Antibody design against TsaE

The target is tRNA threonylcarbamoyladenosine biosynthesis protein TsaE from Gemmatimonadota: MPVAELTRDELVAWGRALGGRATGGAVITLSGDLGAGKTTLVQAIAAGLGVRDDVTSPTYGIAHRYESPRGPIWHFDLYRLRSAAELPQVGLDDALRSGGVVLIEWPEVAESSLPPSRVALRLEHMPGDVAKRRLHWTGAEA

The starting antibody Fv, with its heavy chain (HC) and light chain (LC) each numbered sequentially, is: VH: QVQLQQSGPGLVKPSGTLSLTCAVSGASITSRYIFSWVRQSPGRGLEWIGGIILYESPHYSPSLKSRVTMSVDQPKNQFSLHLTSVTAADTAVYYCAREEGRDEYWGQGTLVTVSS VL: DIQLTQSPSSLSVSVGDRVTITCRASQAIFLNLAWYQQKPGKAPKLLLYAYGILESGVPSRFSGSGSGTDFTLTISSLQPEDFATYYCQHLGEVSFFGGGTKVEIK

The predicted pose of the binder on its target:
Amino acid sequence: MPVAELTRDELVAWGRALGGRATGGAVITLSGDLGAGKTTLVQAIAAGLGVRDDVTSPTYGIAHRYESPRGPIWHFDLYRLRSAAELPQVGLDDALRSGGVVLIEWPEVAESSLPPSRVALRLEHMPGDVAKRRLHWTGAEA
Amino acid sequence: QVQLQQSGPGLVKPSGTLSLTCAVSGASITSRYIFSWVRQSPGRGLEWIGGIILYESPHYSPSLKSRVTMSVDQPKNQFSLHLTSVTAADTAVYYCAREEGRDEYWGQGTLVTVSS
Amino acid sequence: DIQLTQSPSSLSVSVGDRVTITCRASQAIFLNLAWYQQKPGKAPKLLLYAYGILESGVPSRFSGSGSGTDFTLTISSLQPEDFATYYCQHLGEVSFFGGGTKVEIK
């Protein structure tokens, strides 16, 4: 499983590169605890997609939609969902069918609803090095 | 069972600093939780003050941002609120809260009066 | 900043009445709105999440709907335990509450 230990600037550069090569219909999931850097990475990916608006963490909310040159970008945070049964009510299925890029934080509750071809990212804190994060990924080129 | 116990002075002089602490029992503070403070002034509604996640910078209400500080003391299993330069307009009942997803635990509320 | 305007500010109603409370956001907030119930001397209690998802243990007489900036909480047949103050809340990086709606016995 691919892994890198990245500074904040390296994480931003990595995320911008991923966003720059993402195509319509791409699904990108972001796992990791609160404070692990998911919001920083989402902001970087969105910048790579060409989003000009401020991208904020939806941790206190559920979902945001951003405009980009590639069409709408859907950004979900499923932190507060109790079960997969709630997914239709927050519009995840519609977003997945939209042909736009879909970014999903806290994807575990939705695991069975996500396409196997998704890009799956996981961020971890690094003990003893507050300046770095460990990034694991599948479904993407390094 | 998780419980949030608030402590701090109920009377603060104008221009002073309001300081409250919320002690968590029944669970350790981890990066799975969002900690927040909310206040409710007499005759006014609820006002969100801010939220903090372990290892992240806090987020504060725009109207209070210049005067508010929140922090987490993980070894003591506590989180705190400080509001500087208080006036009578800061007289309110203050609540702390912890969220894990949609599971909410609230403190008992502390009336803080700003008076000389 | 998001501003939430609740109306009415208070209602005088009877048990069995249908109650409708509105919350208008100053800009589109998608589905990022919650409803809380608060009884005197108590902390607020979450009723609905994502404007229309009922929280566990909340009676089915409560429902929520919304479109863009306009959101509604409905109590289909008011019960004695429903006399309380109701707040809408925007859920974002920073959060805002509406001004509240006090539902009182007539």

All structures and binding effects described here are computed predictions, not measurements.

Problem: HC Glu99, in CDR-H3, forms a salt bridge with target Arg80 and a backbone hydrogen bond to target Tyr79. In which direction does HC E99L push binding?

Solution: Sharply downward, by prediction. No reliable bound arrangement emerges, probably because leucine cannot balance the arginine's charge. The starting Fv remains the parent sequence.

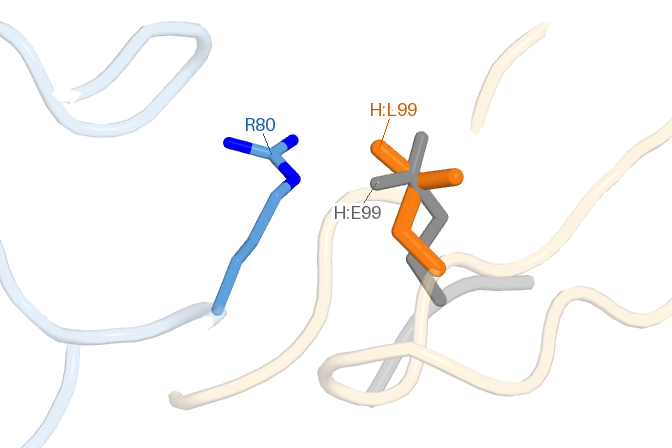
HC E99L near target Arg80, overlaid on the parent's pose, with the old side chain gray, the new orange and target residues blue. Dashes in these pictures mark polar contacts in a single prediction; the text goes by what most predictions agree on, which may be fewer bonds.

Problem: HC Ile53 (CDR-H2) rests against target Leu34, and LC Gly92 (CDR-L3) grazes target Tyr60 and Gly61. Should HC I53E + LC G92W go into affinity maturation?

Solution: No; the pair is predicted to undermine binding. The tryptophan hydrogen-bonds to target Thr56 and Tyr60 and spreads over Pro58 and Gly61 through His64. The glutamate still meets target Leu34, where burying a charge may outweigh those gains.

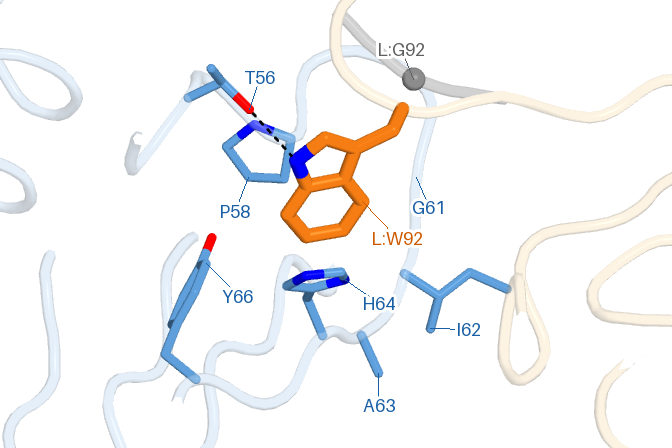
LC G92W with target Thr56, Pro58 and Gly61 through His64.

Problem: LC Leu31 (CDR-L1) contacts target Ile62 and Val90, while LC Ser95 (CDR-L3) has no lasting partner. Does LC L31S + S95R improve complementarity?

Solution: Yes, modelled binding improves, and both replacements enter the parent sequence. The serine hydrogen-bonds to the backbone of target Val90, and the arginine to that of target Tyr60, also lying against that residue. The backbones of HC Gly51 and Ile52 now bond to it too. Better anchoring of this target loop may explain the gain.

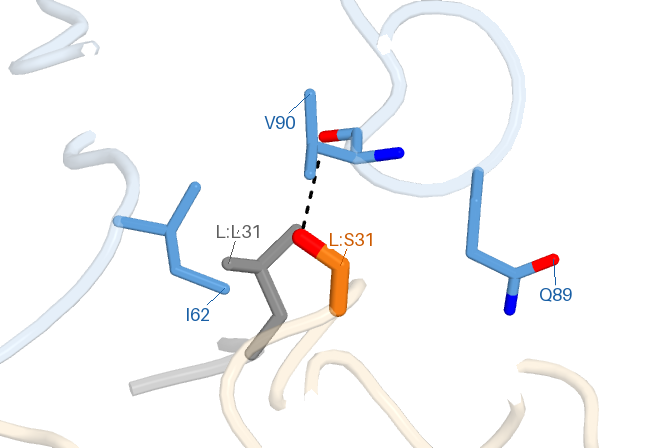
LC L31S with target Ile62, Gln89 and Val90.

Problem: HC Gly101 (CDR-H3) only brushes target Tyr79 and Arg80. How does HC G101R compare with the parent sequence?

Solution: It is predicted to outperform the parent and is kept. The arginine lies against both residues and hydrogen-bonds to the backbone of target Tyr79, apparently filling space that glycine leaves empty.

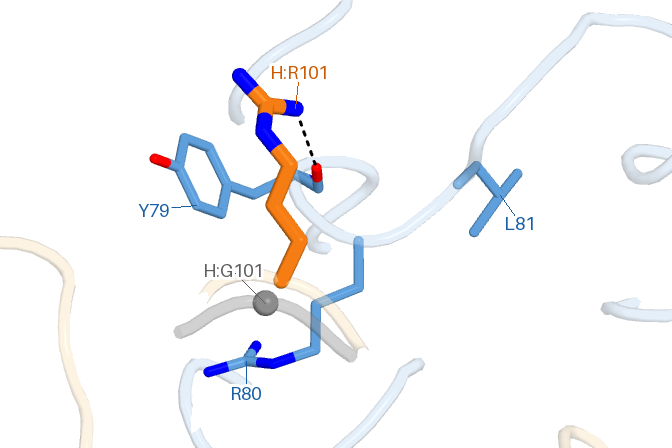
HC G101R with target Tyr79, Arg80 and Leu81.

Problem: LC Phe30 (CDR-L1) leans on target Arg65 and Trp74, LC Gly92 grazes target Tyr60 and Gly61, and LC Glu93 hydrogen-bonds to target Thr56 and touches His64. Which way does LC F30L + G92A + E93D move binding?

Solution: Upward in the model, so all three join the parent sequence. The leucine settles along target Ala63, His64 and Arg65, while the alanine and aspartate make only glancing contact. Leucine may fit this strand better, but no replacement can be credited separately.

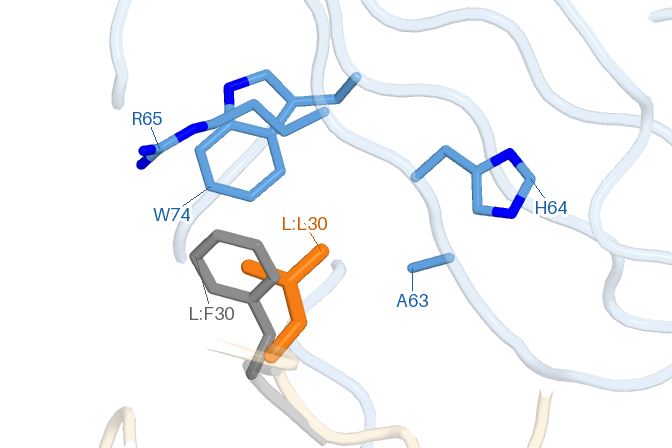
LC F30L with target Ala63, His64, Arg65 and Trp74.

Problem: HC His59 (CDR-H2) sits against target Tyr60, and LC Asn32 (CDR-L1) hydrogen-bonds to the backbone of target Ile62 and Ala63. Should HC H59K + LC N32I be carried forward?

Solution: No; predicted binding suffers severely, and the design finds no dependable pose. Isoleucine cannot reproduce the amide's hydrogen bonds, though losing the histidine ring may also matter.

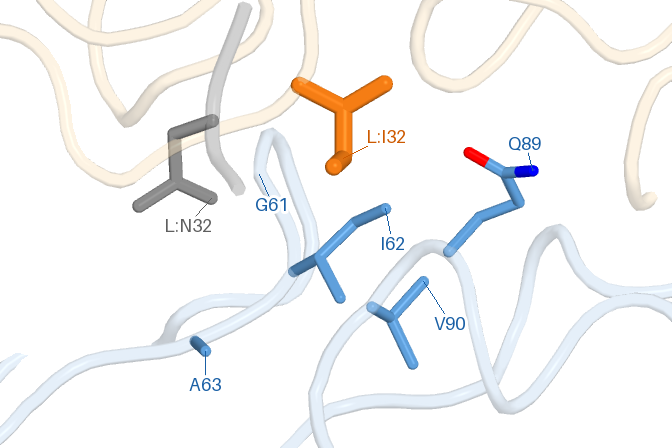
LC N32I with target Gly61, Ile62, Ala63, Gln89 and Val90.

Problem: HC Glu99 pairs with target Arg80. HC Arg102 (CDR-H3) bonds to that residue's backbone, lies against target Arg82 and forms a salt bridge with Glu86. LC Tyr51 (CDR-L2) touches target Gln89. Does HC E99D + HC R102I + LC Y51E improve the fit?

Solution: No, computed binding worsens greatly. The aspartate preserves its salt bridge, but the isoleucine loses hold of the target and the glutamate scarcely reaches target Gln89. Those losses are the likelier cause.

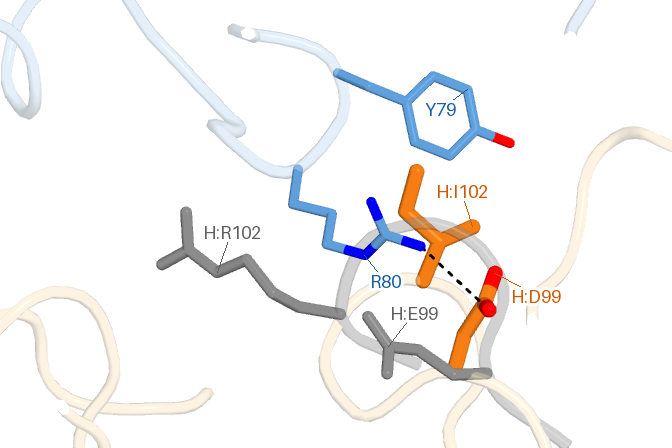
HC R102I + E99D with target Tyr79 and Arg80, the parent overlaid on the new pose.

Problem: LC Arg95 lies against target Tyr60 and bonds to its backbone, close to the like-charged target Arg80. How does the reversion LC R95S compare with the parent sequence?

Solution: It is expected to underperform. Serine makes no stable contact, and HC Arg32 slips off target Tyr79 and Trp106. This lone replacement suggests that the arginine's reach is worth any repulsion.

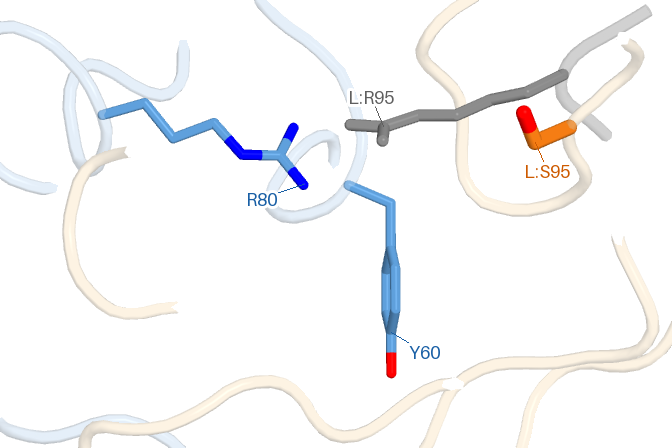
LC R95S with target Tyr60 and Arg80.

Problem: LC Ser31 bonds to the backbone of target Val90, and LC Arg95 to that of target Tyr60. In which direction does LC S31I + R95T push binding?

Solution: Downward, the prediction says. The isoleucine contacts target Ile62, Ala63 and Val90, and the threonine still touches target Tyr60. Both hydrogen bonds vanish, however, as do those from HC Gly51 and Ile52. Nonpolar contact seems a poor substitute.

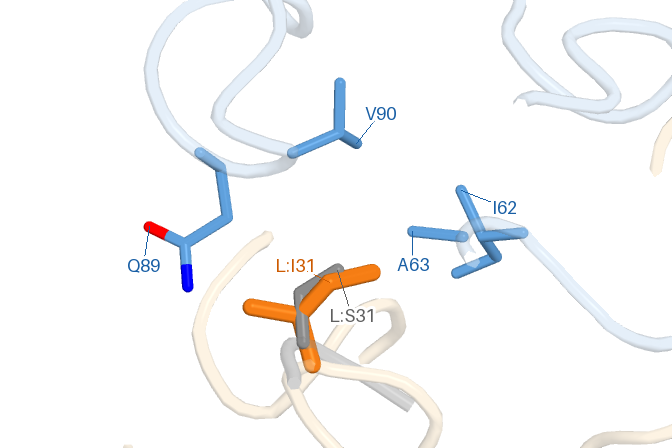
LC S31I with target Ile62, Ala63, Gln89 and Val90.

Problem: LC Ser31 hydrogen-bonds to target Val90, and LC Glu55 (CDR-L2) forms a salt bridge with target Arg82. Should LC S31I + E55Q go into affinity maturation?

Solution: No; it appears to weaken modelled binding. The isoleucine meets target Ile62 and Val90 without a hydrogen bond, and the neutral glutamine hardly reaches target Arg82. LC Ser56 picks up a bond to that arginine, apparently too little to compensate.

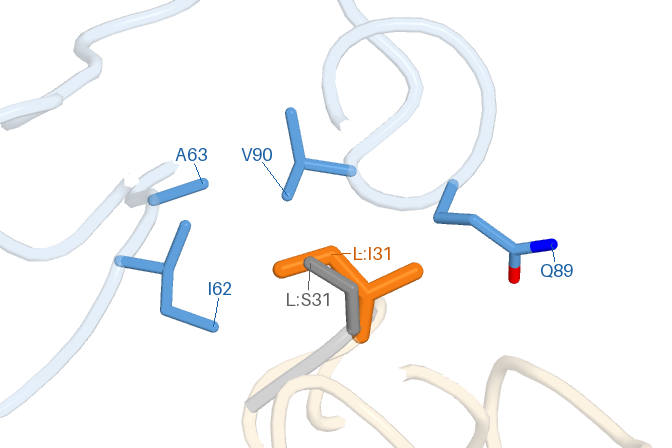
LC S31I beside target Ile62, Ala63, Gln89 and Val90.

Problem: Framework residue LC Tyr49 touches target Ile62, LC Leu54 (CDR-L2) has no regular contact, and LC Arg95 bonds to target Tyr60. Does LC Y49F + L54D + R95K improve complementarity?

Solution: No, predicted binding worsens. The phenylalanine contacts target Ile62 and Arg80, and the aspartate stays unengaged. The lysine still lies against target Tyr60 and near Arg80 but lacks the hydrogen bond, hinting that positive charge alone is insufficient.

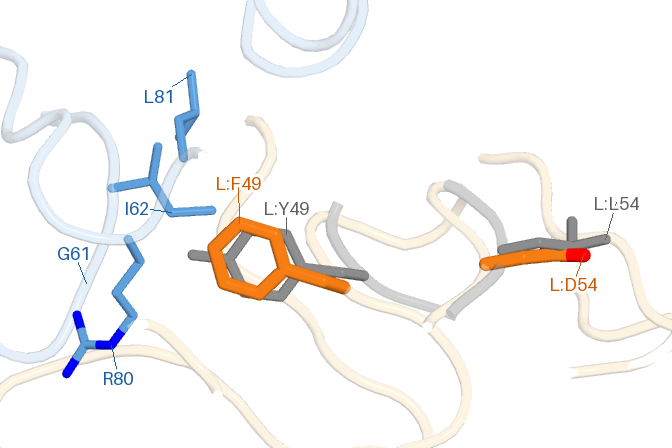
LC Y49F + L54D with target Gly61, Ile62, Arg80 and Leu81.

Problem: HC Arg32 (CDR-H1) rests on target Leu34, Tyr79 and Trp106, LC Asn32 bonds to target Ile62 and Ala63, and LC Glu55 pairs with target Arg82. How does HC R32K + LC N32D + LC E55G measure up?

Solution: It falls far below the parent sequence in the model. The aspartate retains the bonds to the target backbone, but the lysine has only a backbone bond to target Tyr79, and glycine abandons the salt bridge. Lost packing and charge pairing plausibly add up, and the new acid may be costly to bury.

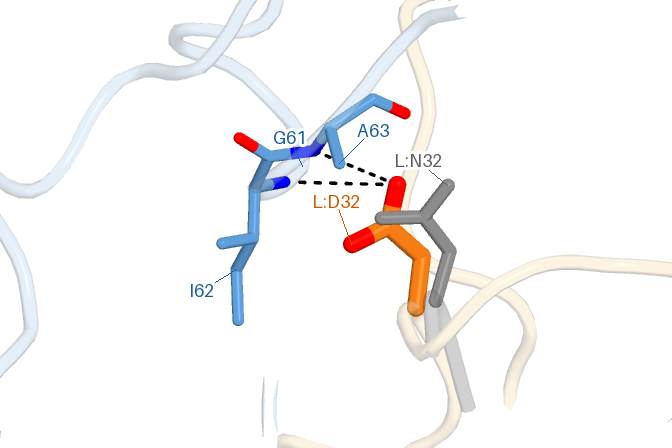
LC N32D with target Gly61, Ile62 and Ala63.

Problem: LC Ser31 grips the backbone of target Val90, and LC Asn32 that of target Ile62 and Ala63. Which way does LC S31Y + N32I move binding?

Solution: Steeply downward, as computed. The tyrosine just skims target Ile62, and the isoleucine touches it without bonding. LC Ala50 also loses its hydrogen bond to target Gln89. CDR-L1 seems to depend on small polar side chains here.

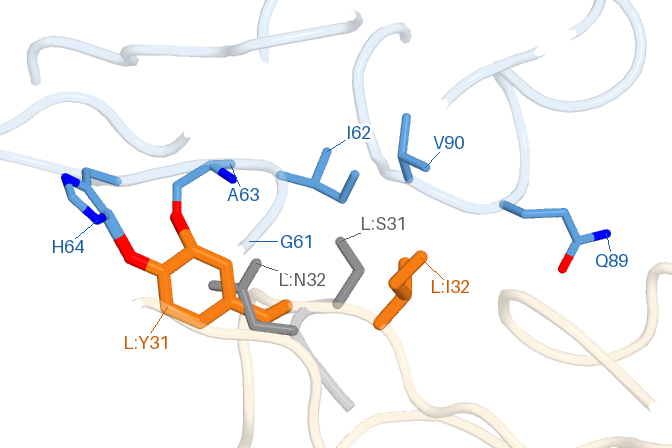
LC S31Y + N32I with target Gly61 through His64, Gln89 and Val90.

Problem: LC Asn32 hydrogen-bonds to the backbone of target Ile62 and Ala63. Should LC N32Y alone be carried forward?

Solution: No; it is predicted to undermine binding badly. The ring contacts target Ile62, Ala63 and Val90 and bonds to the Val90 backbone, but the original hydrogen bonds disappear and LC Leu30 leaves target Ala63 and His64. The bulk probably displaces the loop.

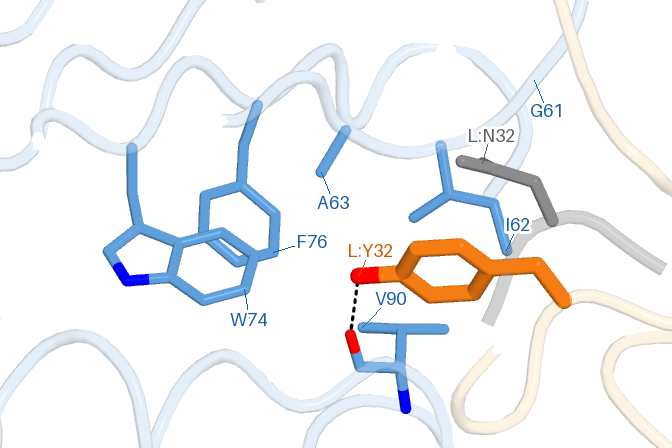
LC N32Y with target Gly61, Ile62, Ala63, Trp74, Phe76 and Val90.

Problem: HC Arg102 bonds to the backbone of target Arg80 and pairs with Glu86, but sits near the positive target Arg82. Does HC R102E improve complementarity?

Solution: No, modelled binding worsens. The glutamate merely touches target Arg82, and LC Glu55 loses its salt bridge to that residue. The arginine's bonds apparently outweigh the nearby like charge.

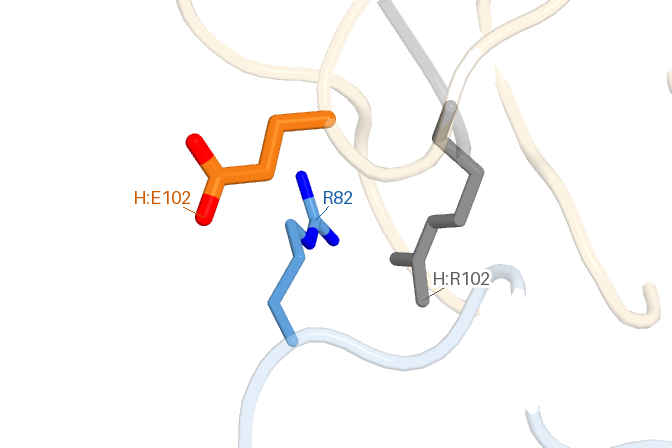
HC R102E with target Arg82, the parent overlaid on the new pose.

Problem: HC Arg101 touches and bonds to target Tyr79, LC Ser31 does likewise with target Val90, and LC Tyr49 contacts target Ile62. How does HC R101E + LC S31R + LC Y49L compare with the parent sequence?

Solution: It is expected to do far worse. The glutamate stays against target Tyr79 and makes a backbone bond to Arg80. The arginine bonds to target Pro88 and Gln89 and pairs with Asp94, while the leucine shifts to target Arg80. LC Ala50 and Tyr51 release target Gln89, but with so many gains the contacts do not explain the size of the drop.

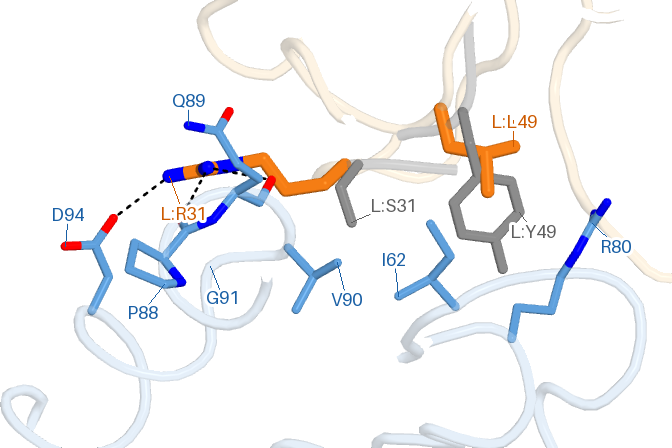
LC S31R + Y49L with target Ile62, Arg80, Pro88 through Gly91 and Asp94.

The best design carries HC G101R and LC F30L + L31S + G92A + E93D + S95R. It has a confidently modelled interface and is predicted to bind far better than the starting Fv: VH: QVQLQQSGPGLVKPSGTLSLTCAVSGASITSRYIFSWVRQSPGRGLEWIGGIILYESPHYSPSLKSRVTMSVDQPKNQFSLHLTSVTAADTAVYYCAREERRDEYWGQGTLVTVSS VL: DIQLTQSPSSLSVSVGDRVTITCRASQAILSNLAWYQQKPGKAPKLLLYAYGILESGVPSRFSGSGSGTDFTLTISSLQPEDFATYYCQHLADVRFFGGGTKVEIK

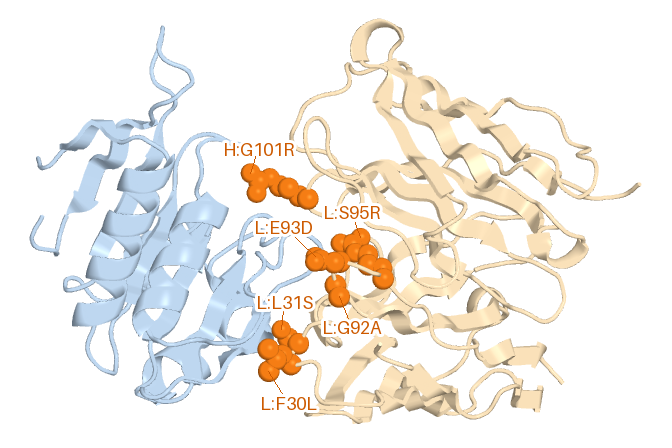
The final complex, with the target pale blue, the binder pale orange and side chains that differ from the start as orange spheres.

What does this target want from a binder? Around target Tyr79, Arg80, Arg82 and Glu86, the predictions favor an acid at HC 99 and arginines at HC 101 and 102. Along target Tyr60 to Ala63, they favor side chains that bond to exposed backbone: arginine at LC 95 and a compact asparagine at LC 32. Single replacements support each of these choices.

With less certainty, because they change only in combinations, the predictions also favor a small hydrogen-bonding serine at LC 31, leucine at LC 30, an acid at LC 55 facing target Arg82, and arginine at HC 32 against target Tyr79 and Trp106. They disfavor bulky or hydrophobic residues at LC 31 and 32, removing the acids that meet the target's arginines, and trading backbone hydrogen bonds for extra contact area.